The binder covers a long strip of Endonuclease III, a DNA repair enzyme. Aromatic, methionine and proline side chains occupy the middle of the strip, with glutamates toward one end and asparagines and basic residues toward the other.

Target sequence: MLTQKQIRFCLDEMKKMFPYAQCELTHKNPFELVIAVLLSAQCTDNLVNKVTRPLFQKYKAPEDYLAVPLEELQEDIKSIGLYRNKAKNIRKLCAMLIEDYGGIVPKSKTELMKLAGVGRKTANVVASVAFDKPAIAVDTHVERVSKRLGICRWKDSVTEVEETLMRKIPKSEWSETHHRMIFFGRYHCKARNPNCMECPLLEVCREGQKRMKKRKEVNA

The binder has 65 residues in three helices, the second of which runs along the strip.

Starting sequence: QDYDDFFNDGDDDAATAERRRRMRLRSLEIQLQSILEQLSQTRDEEIAAQLLAQFLAILELMAQQ

Backbone model:
């Protein structure tokens, strides 16, 4: 497991690599963000942005999503995977916002998680990105990076990973570290064939050194 | 043994510093490409202006490396 000094080194180096890592989902307000995040499940941010560009021109408020037949909304997001269920959840979420929240996206993680289609990860993303609340959302990139670096244990659950990251990283850095870990995992420490040879963190990364040692043995 | 070779003080420090500099430059280039992709997808002038400001800031950081 990494020491606190080694964790600090990793965070500082990720900051140098990705100084402007941020949410890549285009949005103008918290409501657009919630919709974009729901659409992003098992989908690339690039595809979501292509869909939401016309979608957010057609649908401005929760009421707009309820004013059309479900089939029309499904057609508007048809290129998104799981679009039938996502359309149903979007309409149900919009009804809940109107009924229970005065048409306004709630700020707290607890209230966000009551919304249809909004789980722990989505609530963390919305709270952090839209409302500037310190949060670390654990997705596949954050989980992979934190486990490979030895910040978290291989057998840690998603909840245990989140708790460990919150304990080991200063709260003022949670949101920026979350985005940097996503960028690091998405563009560098990939699930397949991570670029350990060129990795700035190689000297502290036990997984990276293990892969480099095995690579030398095979090529010899 | 192979692990210890990576952490030799003199040679590791110089090679390590250049590896990190090279990867920082590559990572900044990746962010530029991501910003260009986002610019191609948006027609909102305010969002485009924010993305352009980030693009220019990254170019300045690359020049400082």
């Amino acid at each position: 497991m990494l020491t606190q000094k080694q964790i600090r080194f990793c965070l500082d180096e990720m900051k140098k690599m990705f100084p402007y890592a941020q949410c890549e989902l285009t949005h103008k307000n918290p409501f657009e963000l919630v919709i974009a995040v729901l659409l992003s499940a098992q989908c690339t941010d690039n595809l979501v942005n292509k869909v939401t560009r016309p979608l957010f021109q057609k649908y401005k408020a929760p009421e707009d999503y309820l004013a059309v037949p479900l089939e029309e909304l499904q057609e508007d997001i048809k290129s998104i995977g799981l679009y039938r269920n996502k359309a149903k959840n979007i309409r149900k979420l919009c009804a809940m916002l109107i009924e229970d929240y005065g048409g306004i996206v709630p700020k707290s993680k607890t209230e966000l998680m009551k919304l249809a289609g909004v789980g722990r990860k989505t609530a963390n993303v919305v709270a952090s990105v839209a409302f500037d609340k310190p949060a670390i959302a654990v997705d596949t990139h954050v989980e992979r990076v934190s486990k490979r670096l030895g910040i978290c244990r291989w057998k840690d659950s998603v909840t245990e990973v989140e708790e460990t990251l919150m304990r080991k990283i200063p709260k003022s850095e949670w949101s920026e570290t979350h985005h940097r870990m996503i960028f690091f995992g998405r563009y560098h420490c990939k699930a397949r064939n991570p670029n350990c040879m060129e990795c700035p963190l190689l000297e502290v990364c036990r997984e990276g050194q293990k892969r480099m040692k095995k690579r030398k043995e095979v090529n010899a | 043994q192979d692990y210890d070779d990576f952490f030799n003080d003199g040679d590791d420090d110089a090679a390590t510093a250049e590896r990190r500099r090279r990867m920082r430059l590559r990572s900044l280039e990746i962010q530029l490409q991501s910003i260009l992709e986002q610019l191609s997808q948006t027609r909102d002038e305010e969002i485009a202006a924010q993305l352009l400001a980030q693009f220019l800031a990254i170019l300045e950081l690359m020049a400082q490396q």

Every structure and outcome here is a computational prediction, and none has been measured. Each variant is built on and compared with the template, meaning the best design so far.

## Variant 1

M23Q, S27H and Q31I, all in helix 2, together underperform the template by a wide margin in silico. In the template, binder M23 rests against target H188, E198 and P200, S27 against target M17 and F18, and Q31 hydrogen-bonds to the target backbone at M17 and Y20. The variant cannot be placed reliably, so its contacts are unknown and no single substitution can be blamed.

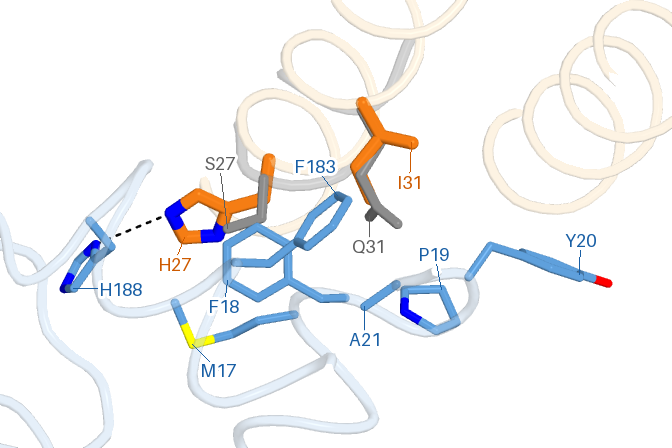
Q31I and S27H near target M17, F18 and Y20, with old side chains gray, new ones orange and target residues blue. Throughout, dashed lines are the polar contacts of just the one model drawn; the discussion ignores those that don't recur across predictions.

## Variant 2

With Y3F, R24Y and Q31E, the design underperforms badly in silico. Binder Y3 originally touches target Q209, and binder R24 forms a salt bridge with target E13, which tyrosine cannot do. Position 31 also gains a charge. Without a dependable pose, the cause stays open.

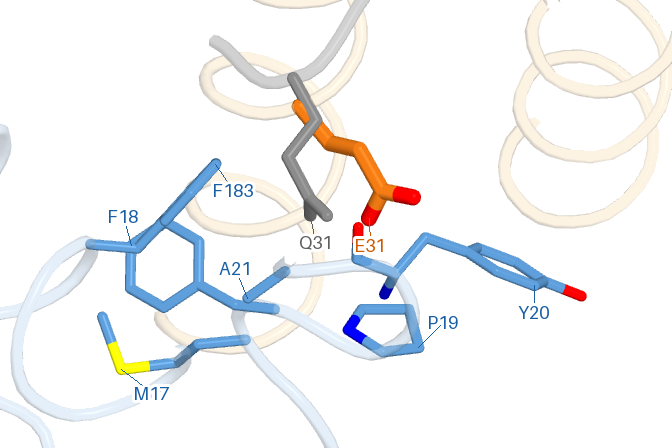
Q31E, overlaid on the template's pose, near target M17, Y20 and F183.

## Variant 3

Combining I30N, D44E and L61I gives a variant that greatly underperforms in silico. The original residues meet target Y187, K28 and P19, respectively. Asparagine seems a poorer partner than isoleucine for an aromatic ring, but the complex is too uncertain to check this.

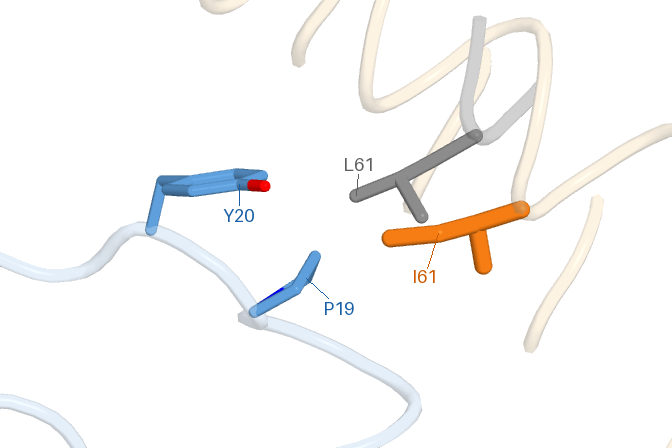
L61I beside target P19 and Y20.

## Variant 4

Y3L, R22A and I58L underperform in silico. Leucine at 58 still touches target Y20, but position 3 loses target Q209, and alanine removes the salt bridge from binder R22 to target E198. Either loss could contribute.

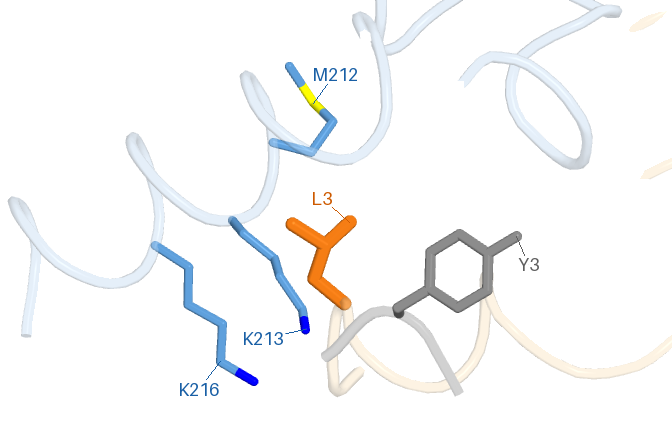
Y3L near target M212, K213 and K216, with the template overlaid on the new pose.

## Variant 5

T16E alone underperforms severely in silico. The threonine in helix 2 only grazes target E203, and the glutamate finds no stable partner. One turn along, binder R20 loses its contacts with target F9 and P200. Repulsion from the target's acidic patch may unsettle this end of the helix.

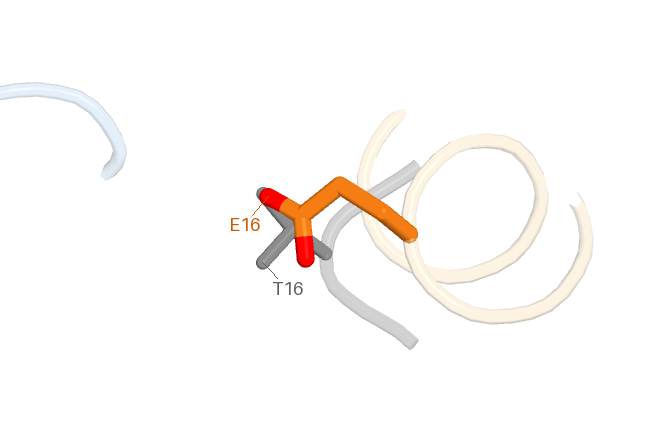
T16E, with the template overlaid on the new pose.

## Variant 6

The variant carrying Q31F, D44Q and I47E underperforms heavily in silico. No reliable pose emerges. Chemically, phenylalanine cannot supply the side-chain hydrogen bonds of binder Q31, glutamine at 44 cannot keep the salt bridge to target K28, and position 47 loses a nonpolar surface facing target T26 and K28.

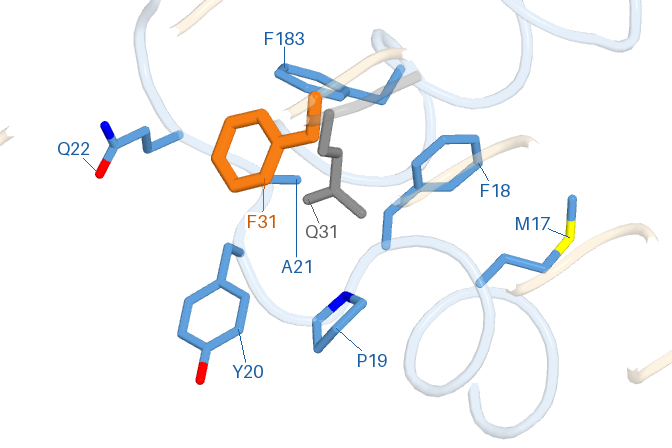
Q31F among target M17, F18, Y20 and F183.

## Variant 7

S27G outperforms the template in silico and is carried forward. Serine sits against target M17 and F18, which glycine hardly reaches. Nearby, binder I30 gains contact with target F18, and binder Q31 with target Y20. Glycine usually costs helix stability, but here removing a side chain may let its neighbors settle closer.

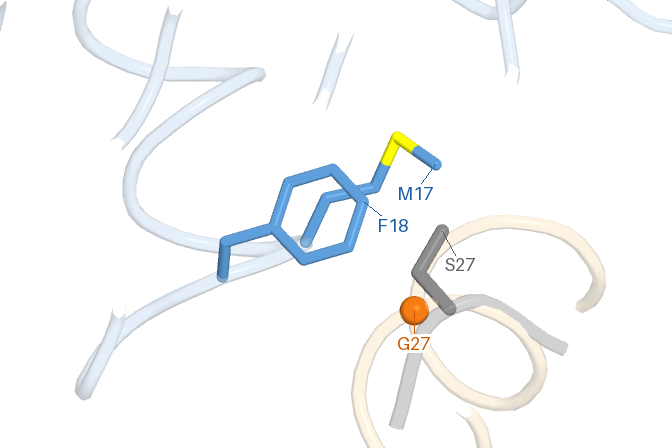
S27G beside target M17 and F18.

## Variant 8

D12Y, Q41N and R43D together outperform in silico, and all three join the template. Binder R43, in a loop, sits close to the similarly charged target R53. Aspartate replaces that repulsion with a salt bridge and hydrogen-bonds to target Q57. Position 41 moves its hydrogen bond from target N49 to N46, while position 12 has no lasting contact before or after. The charge reversal is an appealing explanation, but it is not tested alone.

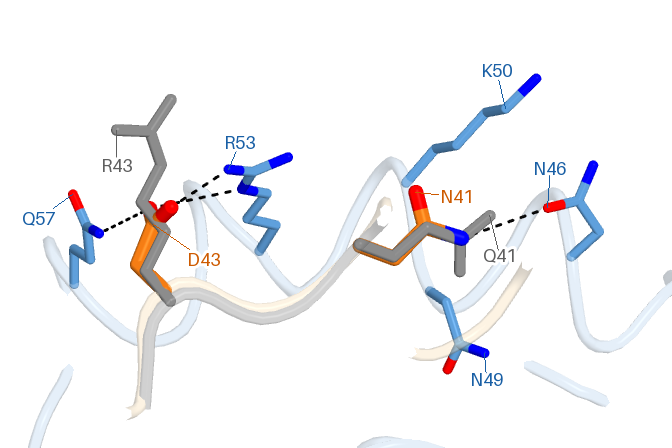
Q41N and R43D with target N46, N49, R53 and Q57.

## Variant 9

On its own, R19D underperforms sharply in silico. The arginine lies against target E198, hydrogen-bonds to the backbone of target C199 and pairs with target E203. Aspartate keeps none of this, and binder R20 loses its hydrogen bond to target P200. As with T16E, negative charge appears ill suited to this patch.

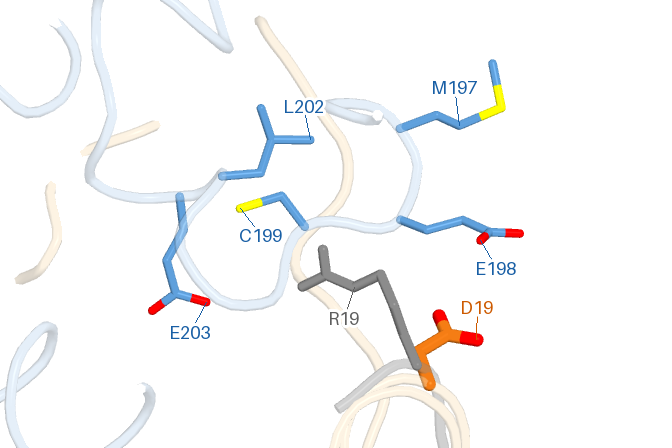
R19D near target E198, C199 and E203.

## Variant 10

With Y3F, L28Y and Q54R, the design outperforms in silico and becomes the template. Position 3, which by now lacks a steady partner, gains target K5. Tyrosine at 28 keeps the contact with target P19, and arginine at 54 retains a hydrogen bond to target Q22 while adding packing against Y20 and Q22. Together these may outweigh the loss of the salt bridge between binder R24 and target E13.

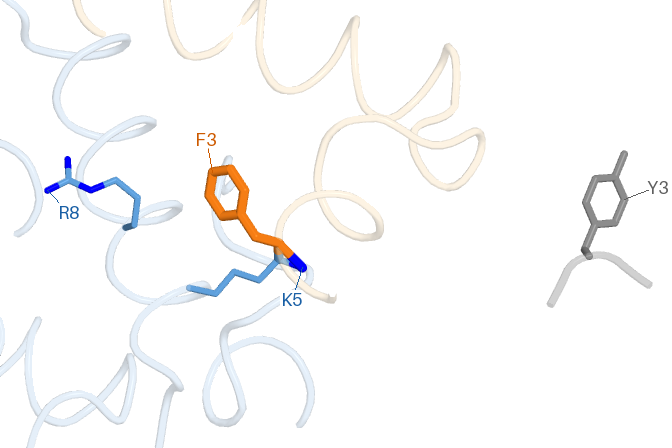
Y3F near target K5 and R8, with the preceding template overlaid on the new pose.

## Variant 11

R20I, Q31L and N41Y underperform the template in silico. Isoleucine at 20 still touches target P200 but loses the hydrogen bond there, along with target F9 and the salt bridge to E203. Leucine at 31 fits against target F18, P19, A21 and F183 without bonding to the backbone, and tyrosine at 41 gives up target N46. Packing apparently fails to repay the lost polar interactions.

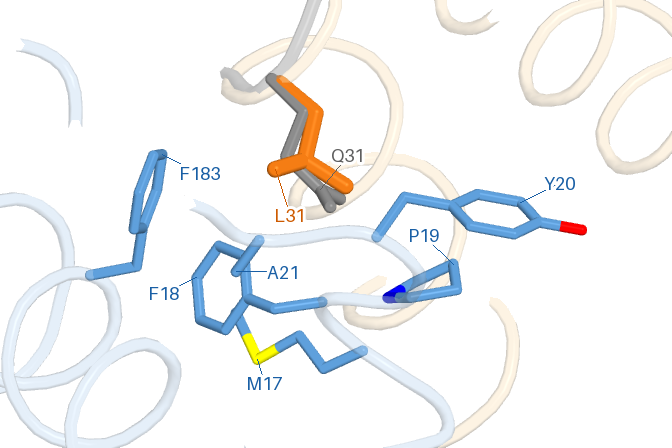
Q31L among target F18, P19, A21 and F183.

## Variant 12

Q31E by itself roughly matches the template in silico. The template's glutamine bonds to the backbone of target M17, Y20 and A21. Glutamate, which accepts hydrogen bonds but ordinarily cannot donate them, keeps those to Y20 and A21, and that seems sufficient. The template stays. With Q31E and Y3F each tolerated, suspicion for variant 2 shifts toward R24Y, although its template differs.

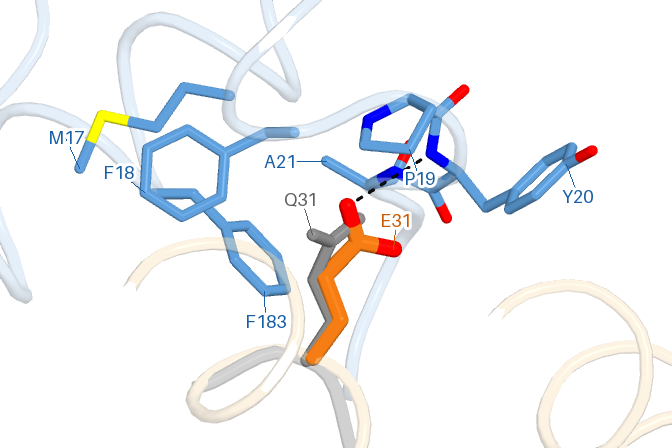
Q31E beside target M17, Y20 and A21.

## Variant 13

F6Y, F7E and Q31E leave performance about level in silico, and none is kept. Glutamate at 31 behaves as before. In helix 1, position 6 loses target F9 and V204, and position 7 loses target K5 and F9, suggesting that these contacts contribute little.

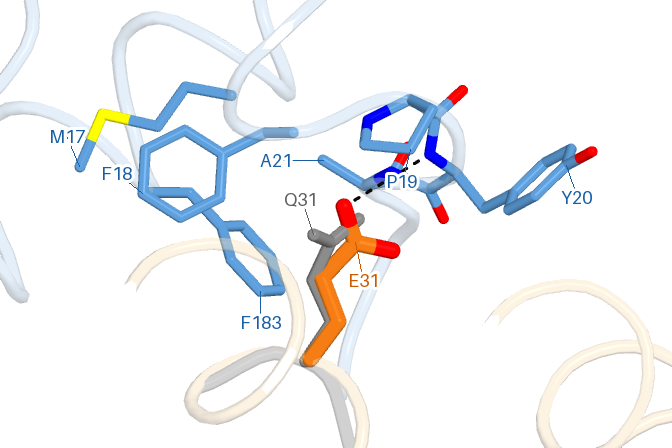
Q31E with target F18, Y20, A21 and F183.

## Variant 14

The combination of T16K, I30K and Q31L underperforms in silico. Lysine at 16 gains a salt bridge to target E203, but binder R19 loses its own, perhaps through competition. Binder R19, R20 and position 31 all lose hydrogen bonds to the target backbone, and lysine at 30 keeps target Y187 but not F18. These costs cannot be separated.

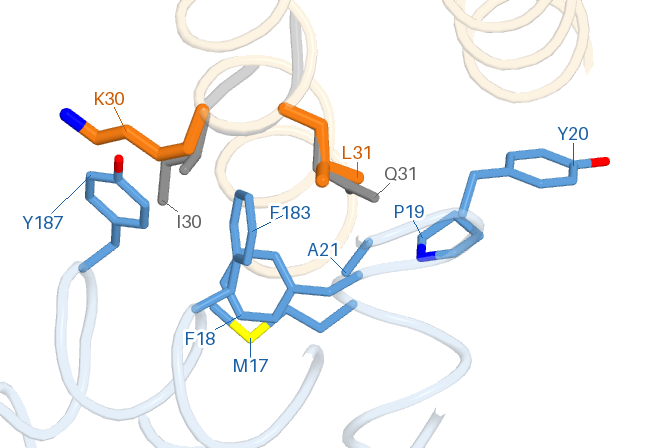
Q31L and I30K near target F18, F183 and Y187.

## Variant 15

F6Y, E45R and L52I perform about on a par with the template in silico and are not adopted. Position 6 again lets go of target F9 and V204 at little apparent cost. Positions 45 and 52, in helix 3, have no persistent target contact in either form.

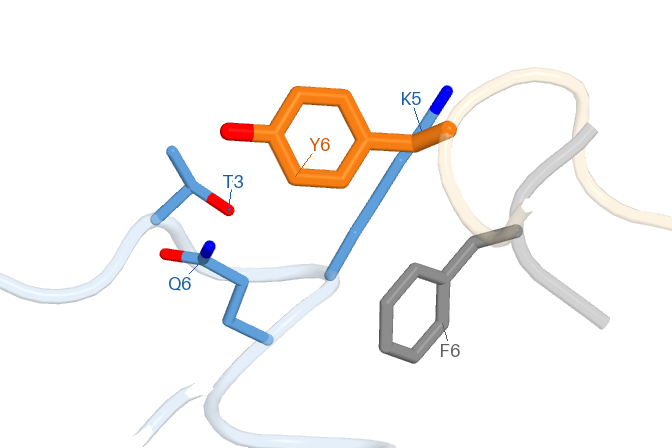
F6Y near target T3, K5 and Q6, with the template overlaid on the new pose.

## What the predictions favor

The best design is variant 10, which far outperforms the start in silico and carries Y3F, D12Y, S27G, L28Y, Q41N, R43D and Q54R.

Final sequence: QDFDDFFNDGDYDAATAERRRRMRLRGYEIQLQSILEQLSNTDDEEIAAQLLARFLAILELMAQQ

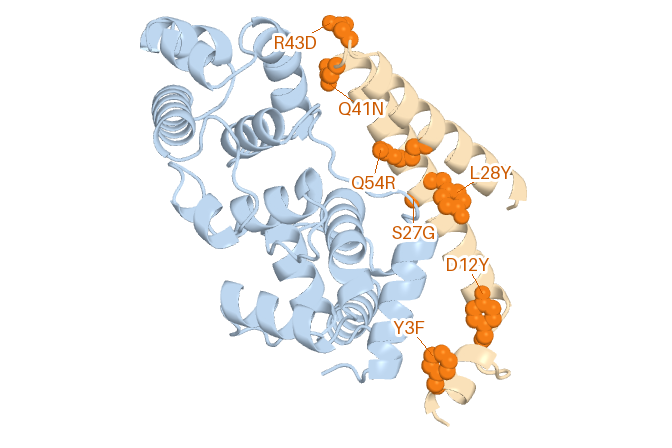
The final complex, with the target pale blue, the binder pale orange and side chains that differ from the start as orange spheres.

Helix 2 carries most of the modelled interface. At its center, the predictions favor glycine at 27, a nonpolar residue such as isoleucine at 30 against target F18 and Y187, and glutamine or glutamate at 31 to hydrogen-bond with the target backbone. Every variant with a hydrophobic residue at 31 underperforms, though always alongside other substitutions. Binder Y28, R54, A57, I58 and L61 cover the target loop from P19 to Q22, while positions 6 and 7 in helix 1 appear more forgiving.

At the ends, the predictions favor complementary charge: binder arginines at 19, 20 and 22 facing target E198 and E203, and binder aspartates at 43 and 44 facing target R53 and K28. They discourage trading hydrogen bonds for packing alone and, most clearly, placing acidic side chains at binder positions 16 or 19.